# Substitutions in a nanobody against a carrier domain-containing protein

The starting design was a 115-residue nanobody (VHH), modelled against a largely nonpolar surface of helices and loops on its target, a carrier domain-containing protein.

Target sequence: MLIAADITALVHQEINALLAEAERPTHPTLTGSEFLHELGLNSLLLARLVIQLEMELGVDPFEEEYVISDVRTVGALSDAYVRTVEQLAATAV

Starting nanobody: QLQLVESGGGLVQAGGSMRLSCAASRNIKFVVMGWHRQAPGKQRELVAKIYMTSTSYADSVKGRFTISRDNTKNTVYLQMNSLKVEDTAVYYCAAFDFLTRETYWGQGTQVTVSS

This is the structural model for those sequences.
């Protein structure tokens, strides 16, 4: 089952929602090459983003397989979620 | 807890069509939904599954069956076309919730394809 586009779109939406809530510039055309820190996602906002994504998706890639400090770009972040969800969805039903 | 109720099964002639429905007790937006079937004396097999906009199918049903969903009704459908006698089985709706890591099953609905 291919879900990469759906998860990537969700991650992009949540990044922009969090930036808007924090009254920071949003980026409607994210490509994945952007560095998270250059978008204005400091460590607090990134932690909030991870919490929000876990509440929505039911997964936390950074519990065992990925290290959040190694995730520097939007694409690396979304890929962590995509791979985690793909592994669970493949064994589902 | 997630409850599933299937409907739409019955008797149909080979070459015919039938649509199964599965009503879920809560929102299914981020839930993996699927249809399985079990013919007499055989193991239960996955037929189709859907997560968000992504779908997948067993080879034996590709091009004939379509899984879809209506999130406003918390309902998943299986449209079955060009039915064959080999499609005769009890069809089960299944749901996998990433939060609970559990699979939930409906009671099943019988589909019988006559020649």
């Amino acid at each position: 089952m291919l879900i990469a586009a759906d998860i990537t779109a969700l991650v992009h939406q949540e990044i922009n929602a969090l930036l808007a809530e924090a009254e920071r510039p949003t980026h409607p055309t994210l490509t994945g090459s952007e560095f998270l820190h250059e978008l204005g996602l400091n460590s607090l906002l990134l932690a909030r983003l991870v919490i929000q994504l876990e509440m929505e998706l039911g997964v936390d890639p950074f519990e065992e397989e990925y290290v959040i400090s190694d995730v520097r770009t939007v694409g690396a972040l979304s890929d962590a979620y995509v791979r985690t969800v793909e592994q669970l969805a493949a064994t589902a039903v | 807890q997630l409850q599933l109720v299937e409907s739409g099964g019955g008797l149909v002639q080979a070459g015919g069509s039938m649509r199964l429905s599965c009503a879920a007790s809560r929102n299914i937006k981020f839930v993996v939904m699927g249809w399985h079937r079990q013919a007499p004396g055989k193991q239960r097999e996955l037929v189709a599954k859907i997560y968000m906009t992504s779908t997948s199918y067993a080879d034996s049903v590709k091009g004939r069956f379509t899984i879809s969903r209506d999130n406003t009704k918390n309902t998943v459908y299986l449209q079955m076309n060009s039915l064959k006698v080999e499609d005769t089985a009890v069809y089960y709706c299944a749901a996998f919730d990433f939060l609970t890591r559990e699979t939930y099953w409906g009671q099943g609905t019988q589909v019988t394809v006559s020649s």

Numbering is sequential along each chain and follows no antibody scheme, and residues belong to the nanobody unless marked as the target's. Every structure and binding outcome described here was predicted by computation, not measured.

CDR2 covered the target's N-terminal region. Y51 lay against target M1, I3, I7 and V85, M52 and T53 met target D6, and S54 hydrogen-bonded to the backbone of target L2 and I3. In CDR1, F30 rested on target L10, E56 and L57, while F98 of CDR3 spanned target L57, G58, V59, V85, L88 and A89. V32, H36, K49, F96 and R101 lined the target's C-terminal stretch.

Each design was compared with the parent sequence, meaning the best one up to that point.

## S56->D

The CDR2 substitution S56->D was expected to leave affinity about the same. Serine had only grazed target M1, and aspartate made no lasting contact, suggesting a tolerant position at the rim. S54 also stopped resting against target L2. The parent sequence was kept.

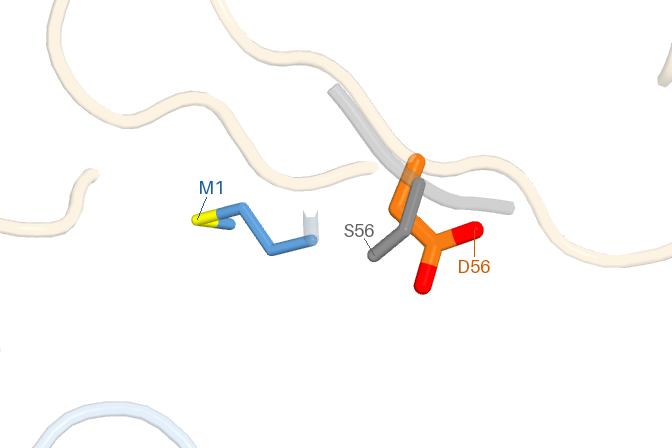
S56->D near target M1, with the old side chain in gray, the new one in orange and target residues in blue. Here and below, any dashes link polar atoms that lie close in one sampled model; the text goes by what most predictions agree on, which may be fewer bonds.

## Y51->L/S56->W/F96->Y

No appreciable change in affinity was predicted for Y51->L/S56->W/F96->Y, and it was not carried forward. The smaller L51 kept only target I3 from the tyrosine's partners, although M52 now reached target I7, perhaps compensating. W56 found no steady partner, and Y96 touched target A92 as phenylalanine had. F98 lost contact with target L57.

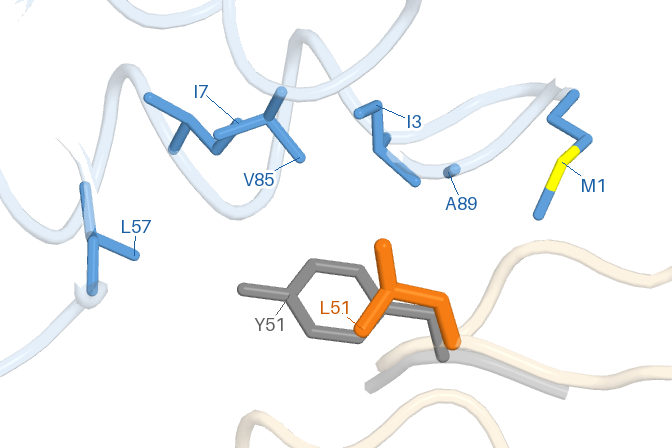
Y51->L with target M1, I3, I7, L57, V85 and A89.

## S54->R

S54->R in CDR2 was expected to reduce affinity greatly, so serine stayed. It had sat against target M1, L2 and I3, hydrogen-bonding to the backbone of the latter two, whereas the arginine design could not be placed reliably on the target. A long, charged side chain probably cannot reproduce a small hydroxyl's close approach to the main chain.

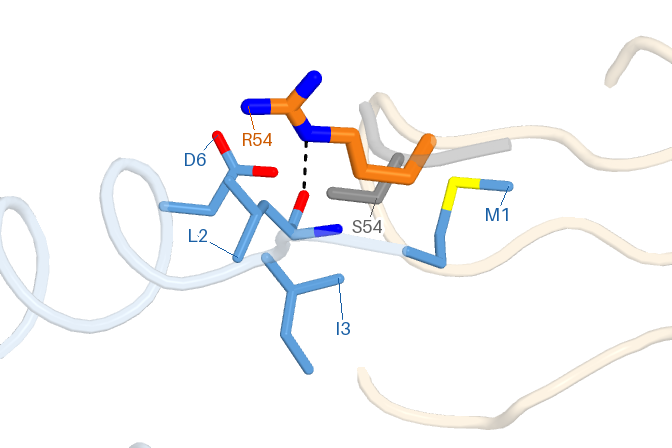
S54->R beside target M1, L2, I3 and D6.

## L99->R

In CDR3, L99->R was expected to enhance affinity, and this design became the parent sequence. Leucine had simply leaned on G58 in a target loop. Arginine kept that contact and added a hydrogen bond to the backbone of target M55, although F98 lost target L57. A long hydrogen-bond donor may suit the backbone carbonyls available near the end of a helix.

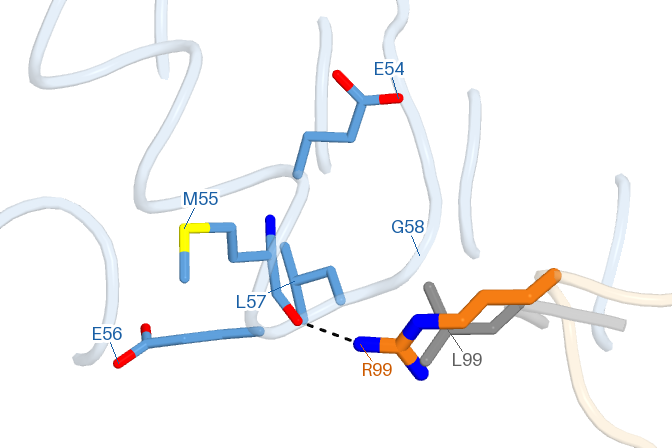
L99->R alongside target residues E54 to G58.

## R99->G

A reduction in affinity was expected from R99->G, and arginine was retained. Glycine lost the hydrogen bond to target M55 and only brushed target G58, consistent with a useful role for the arginine side chain in this background. The bond from S54 to the backbone of target L2 also disappeared.

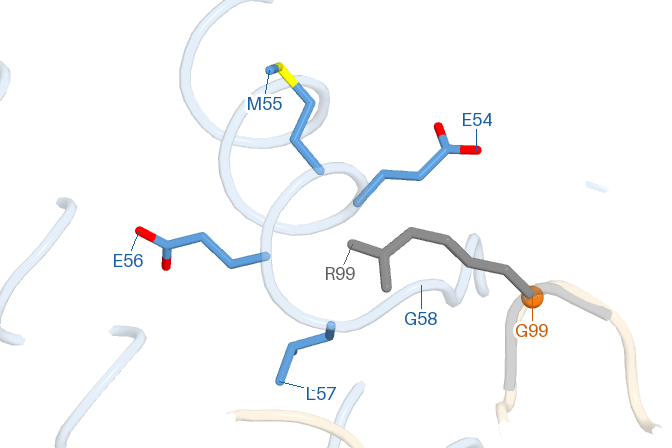
R99->G with the target segment from E54 to G58.

## F30->I

The CDR1 substitution F30->I was expected to reduce affinity sharply and was not kept. The ring had covered target L10, E56 and L57, but isoleucine reached only the last, suggesting that it was too short to bridge the two helices. CDR2 also loosened around target D6 and L2. A new salt bridge between R101 and target E64 evidently did not compensate.

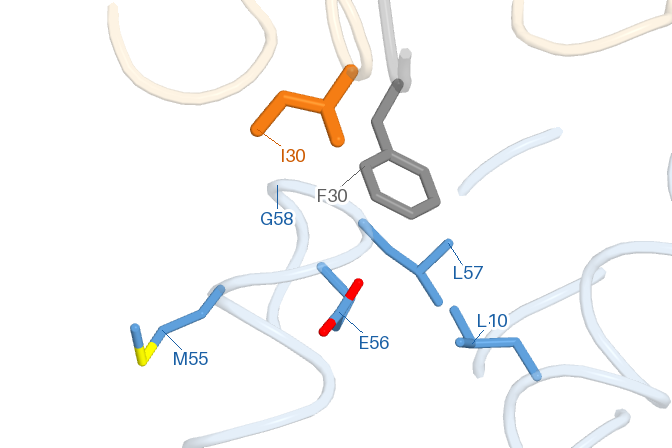
F30->I among target L10 and residues M55 to G58.

## F30->T/K49->L/S54->I

Together, F30->T/K49->L/S54->I were expected to reduce affinity greatly, leaving the parent sequence in place. No dependable binding arrangement emerged. The substitutions removed the ring lying on target L10, E56 and L57, the amine bonded to the backbone of target A89, and the hydroxyl at target L2 and I3. Their individual costs could not be separated.

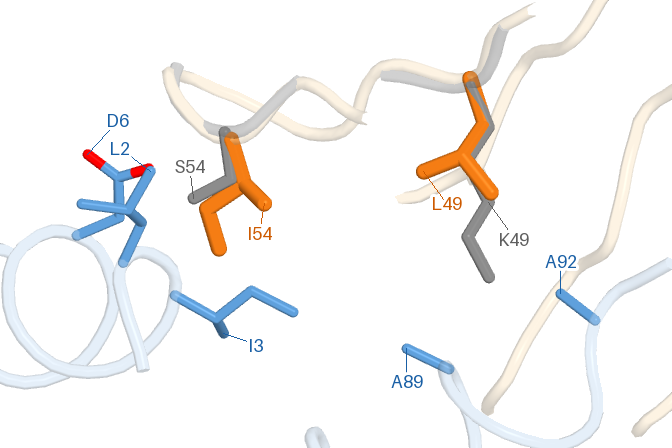
S54->I and K49->L laid onto the parent's pose, with target L2, I3, D6, A89 and A92.

## S54->Y/F98->Y/R99->G

Much lower affinity was also predicted for S54->Y/F98->Y/R99->G, which was set aside. Its position on the target was uncertain, so any explanation rests on the old contacts. Y54 put a bulky ring where serine had met the target backbone, Y98 brought a hydroxyl to the nonpolar patch around target V59 and V85, and G99 removed the side chain bonded to target M55. Any of these could have contributed.

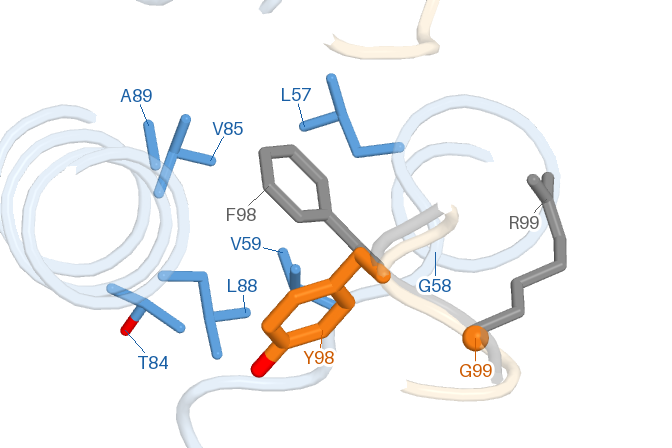
F98->Y and R99->G superimposed on the parent's pose, with target residues including G58, V59, V85 and L88.

## S56->D with R99 present

Made in the R99 parent sequence, S56->D again left expected affinity essentially unchanged and was not adopted. Serine had no steady partner here, while aspartate lay against target M1. K49 meanwhile lost its hydrogen bond to the backbone of target A89, so a small gain and a small loss may have cancelled.

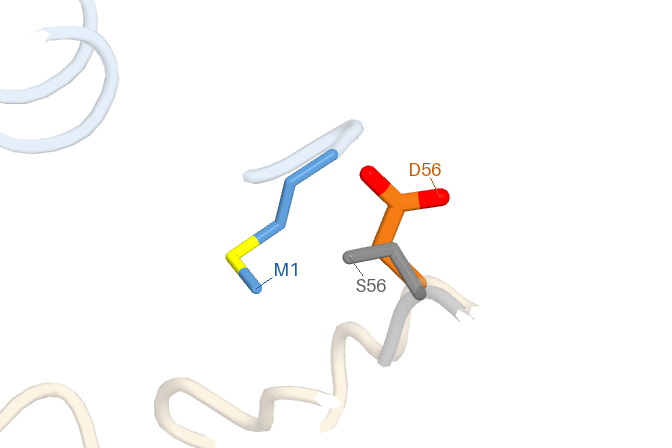
S56->D next to target M1.

## S54->Y

On its own, S54->Y was expected to reduce affinity severely, and the parent sequence stood. In place of serine's close fit to the backbone of target L2 and I3, tyrosine gave no trustworthy model of the complex. As with arginine, excess bulk and the loss of short-range hydrogen bonds were likely causes.

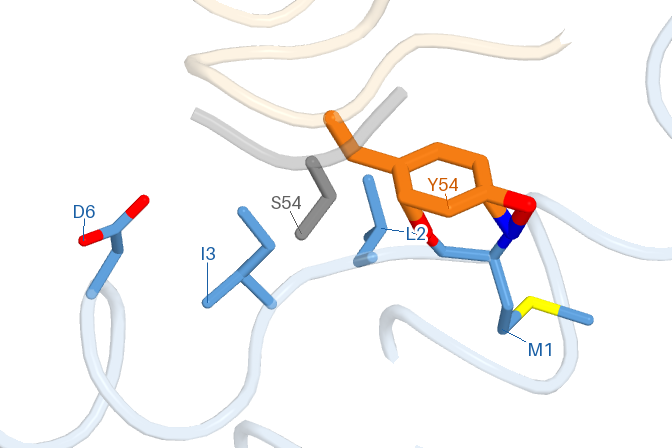
S54->Y with target M1, L2, I3 and D6.

## K49->G/Y51->F/F96->N

The design K49->G/Y51->F/F96->N was expected to have greatly reduced affinity and went no further. In the parent sequence, K49 had bonded to the backbone of target A89, Y51 had covered target I3, I7 and V85, and F96 had touched target A92. With all three side chains trimmed, the nanobody had no well-defined placement, and no single substitution could be blamed.

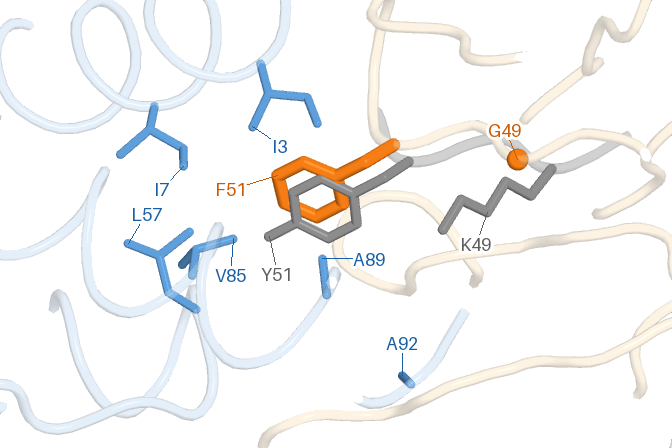
Y51->F and K49->G with target I3, I7, L57, V85, A89 and A92.

## V32->L

Enhanced affinity was expected from V32->L in CDR1, which joined R99 in the new parent sequence. Valine had touched target A92, whereas the longer leucine reached target M1 and A89. It plausibly filled nonpolar space between the two ends of the target chain, outweighing the loss of hydrogen bonds from H36 and K49 to the backbone of target V93 and A89, respectively.

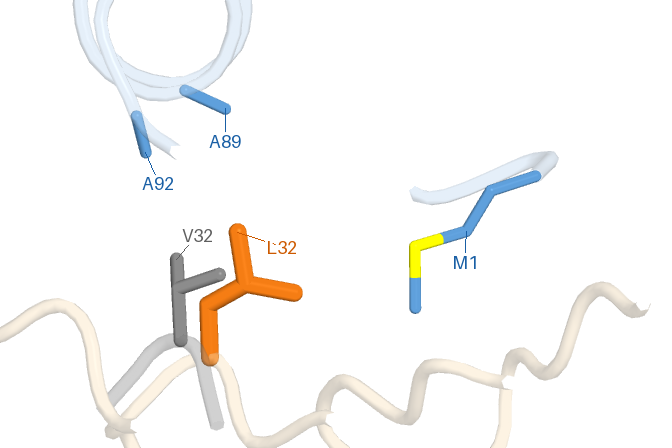
V32->L with target M1, A89 and A92.

## S54->R with L32 present

In the L32 parent sequence, S54->R was again expected to reduce affinity greatly and was not retained. Serine here hydrogen-bonded to target D6 and the backbone of target L2. Arginine still touched target M1 and I3 but made none of those bonds, suggesting that contact alone was insufficient. R99 gained a main-chain hydrogen bond with target G58, while R101 lost target L88 and framework residue W105 lost target V93.

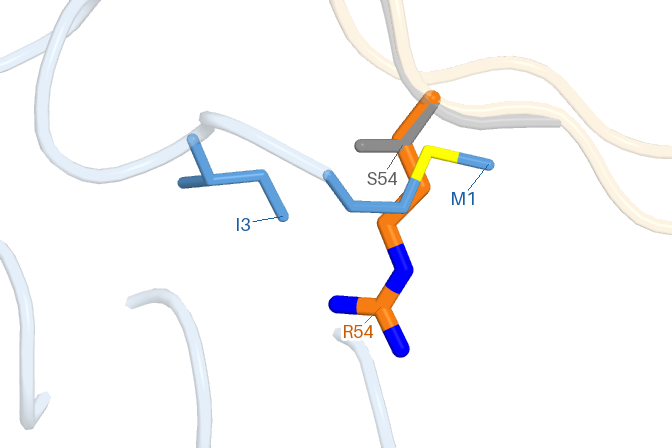
S54->R near target M1 and I3, with the parent nanobody laid onto the new pose.

## M52->H

M52->H in CDR2 brought a large expected reduction in affinity, so methionine remained. Histidine stayed against target D6 and even hydrogen-bonded to it, so the local contacts did not explain the result. Elsewhere, K49 regained its bond to target A89 and R99 formed a salt bridge with target E54. Other losses may have mattered more: F30 left target E56, K49 left target M1, and the T53 backbone no longer bonded to target D6.

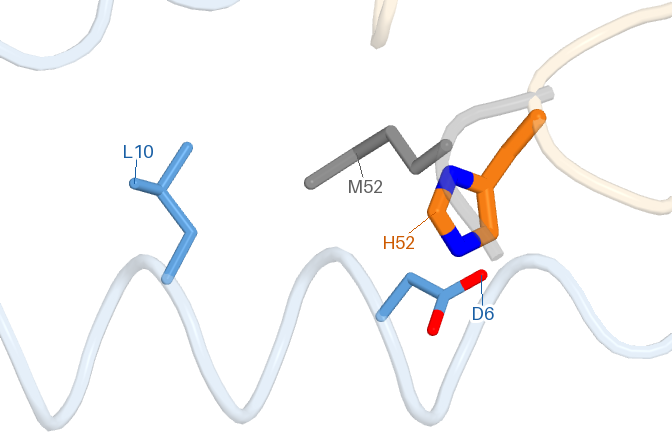
M52->H beside target D6 and L10.

## M52->Y/F96->W/R99->K

The combination M52->Y/F96->W/R99->K was expected to reduce affinity steeply, and the parent sequence was unchanged. Y52 touched target I3 and hydrogen-bonded to target D6, but the nanobody shifted. W96 lost phenylalanine's hold on target L88 and A92, and K99 lacked arginine's bonds to the backbone of target M55 and E56. F30, H36 and K49 also lost contacts. The larger rings may have displaced the interface, although neither was tested alone.

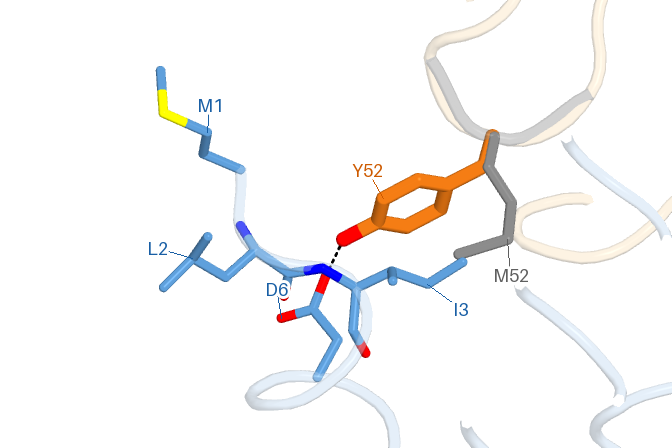
M52->Y with target M1, L2, I3 and D6, the parent nanobody superimposed on the new pose.

## V31->D/S56->D/R99->G

V31->D/S56->D/R99->G was expected to enhance affinity, and all three substitutions were carried forward. Position 31 in CDR1 had no steady target contact before or after, and D56 touched target M1 as serine had. G99 gave up the bonds to target M55 and E56 and merely skimmed target G58, while F30 lost target L57 and S54 lost target M1.

These contacts did not account for the gain. In earlier backgrounds S56->D alone had been neutral and R99->G unfavorable, and V31->D was never isolated, so the benefit could be assigned only to the combination.

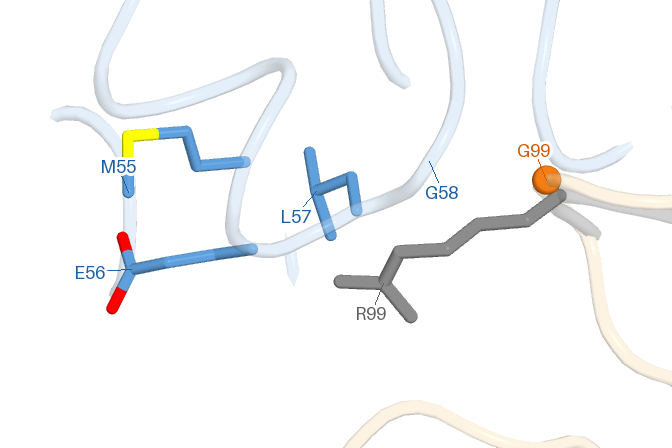
R99->G beside target M55, E56, L57 and G58.

## The final design: V31->D/V32->L/S56->D/L99->G

The best design overall differed from the start by V31->D/V32->L/S56->D/L99->G. Its interface was confidently modelled, and its predicted affinity was far higher than that of the starting design.

Final sequence: QLQLVESGGGLVQAGGSMRLSCAASRNIKFDLMGWHRQAPGKQRELVAKIYMTSTDYADSVKGRFTISRDNTKNTVYLQMNSLKVEDTAVYYCAAFDFGTRETYWGQGTQVTVSS

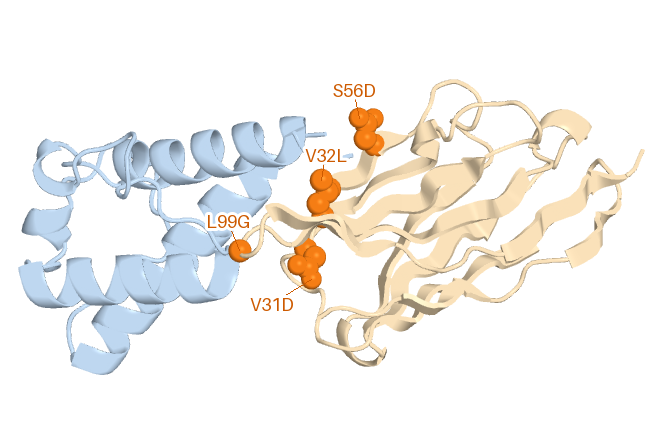
The whole final complex, with the target in pale blue, the nanobody in pale orange and side chains that differ from the start as orange spheres.

## What this target wants from a binder

The predictions favored broad nonpolar coverage. F30 joined target L10 and E56, and its ring served much better than isoleucine. Leucine was preferred to valine at position 32, where it linked target M1 and A89. F98 spanned the target's G58 and V59 loop and its V85 to A89 helical face, with F96, R101 and W105 along the target's C-terminal stretch, although none of these was varied alone. Y51 covered the patch around target I3 and I7, but leucine was tolerated there in one combination.

The favored polar anchor consisted of small hydroxyl residues, with T53 and S54 hydrogen-bonding to target D6 and S54 also to the backbone of target L2. Beside them, flexible methionine was preferred at position 52. The rim was more permissive: position 56 accepted aspartate, and position 99 depended on context, with arginine best as a single substitution but glycine present in the best design alongside D31 and D56.

The predictions argued against enlarging S54, replacing the F30 ring with a short branched side chain, or putting a polar ring at position 52, even when that ring offered a new hydrogen bond to the target.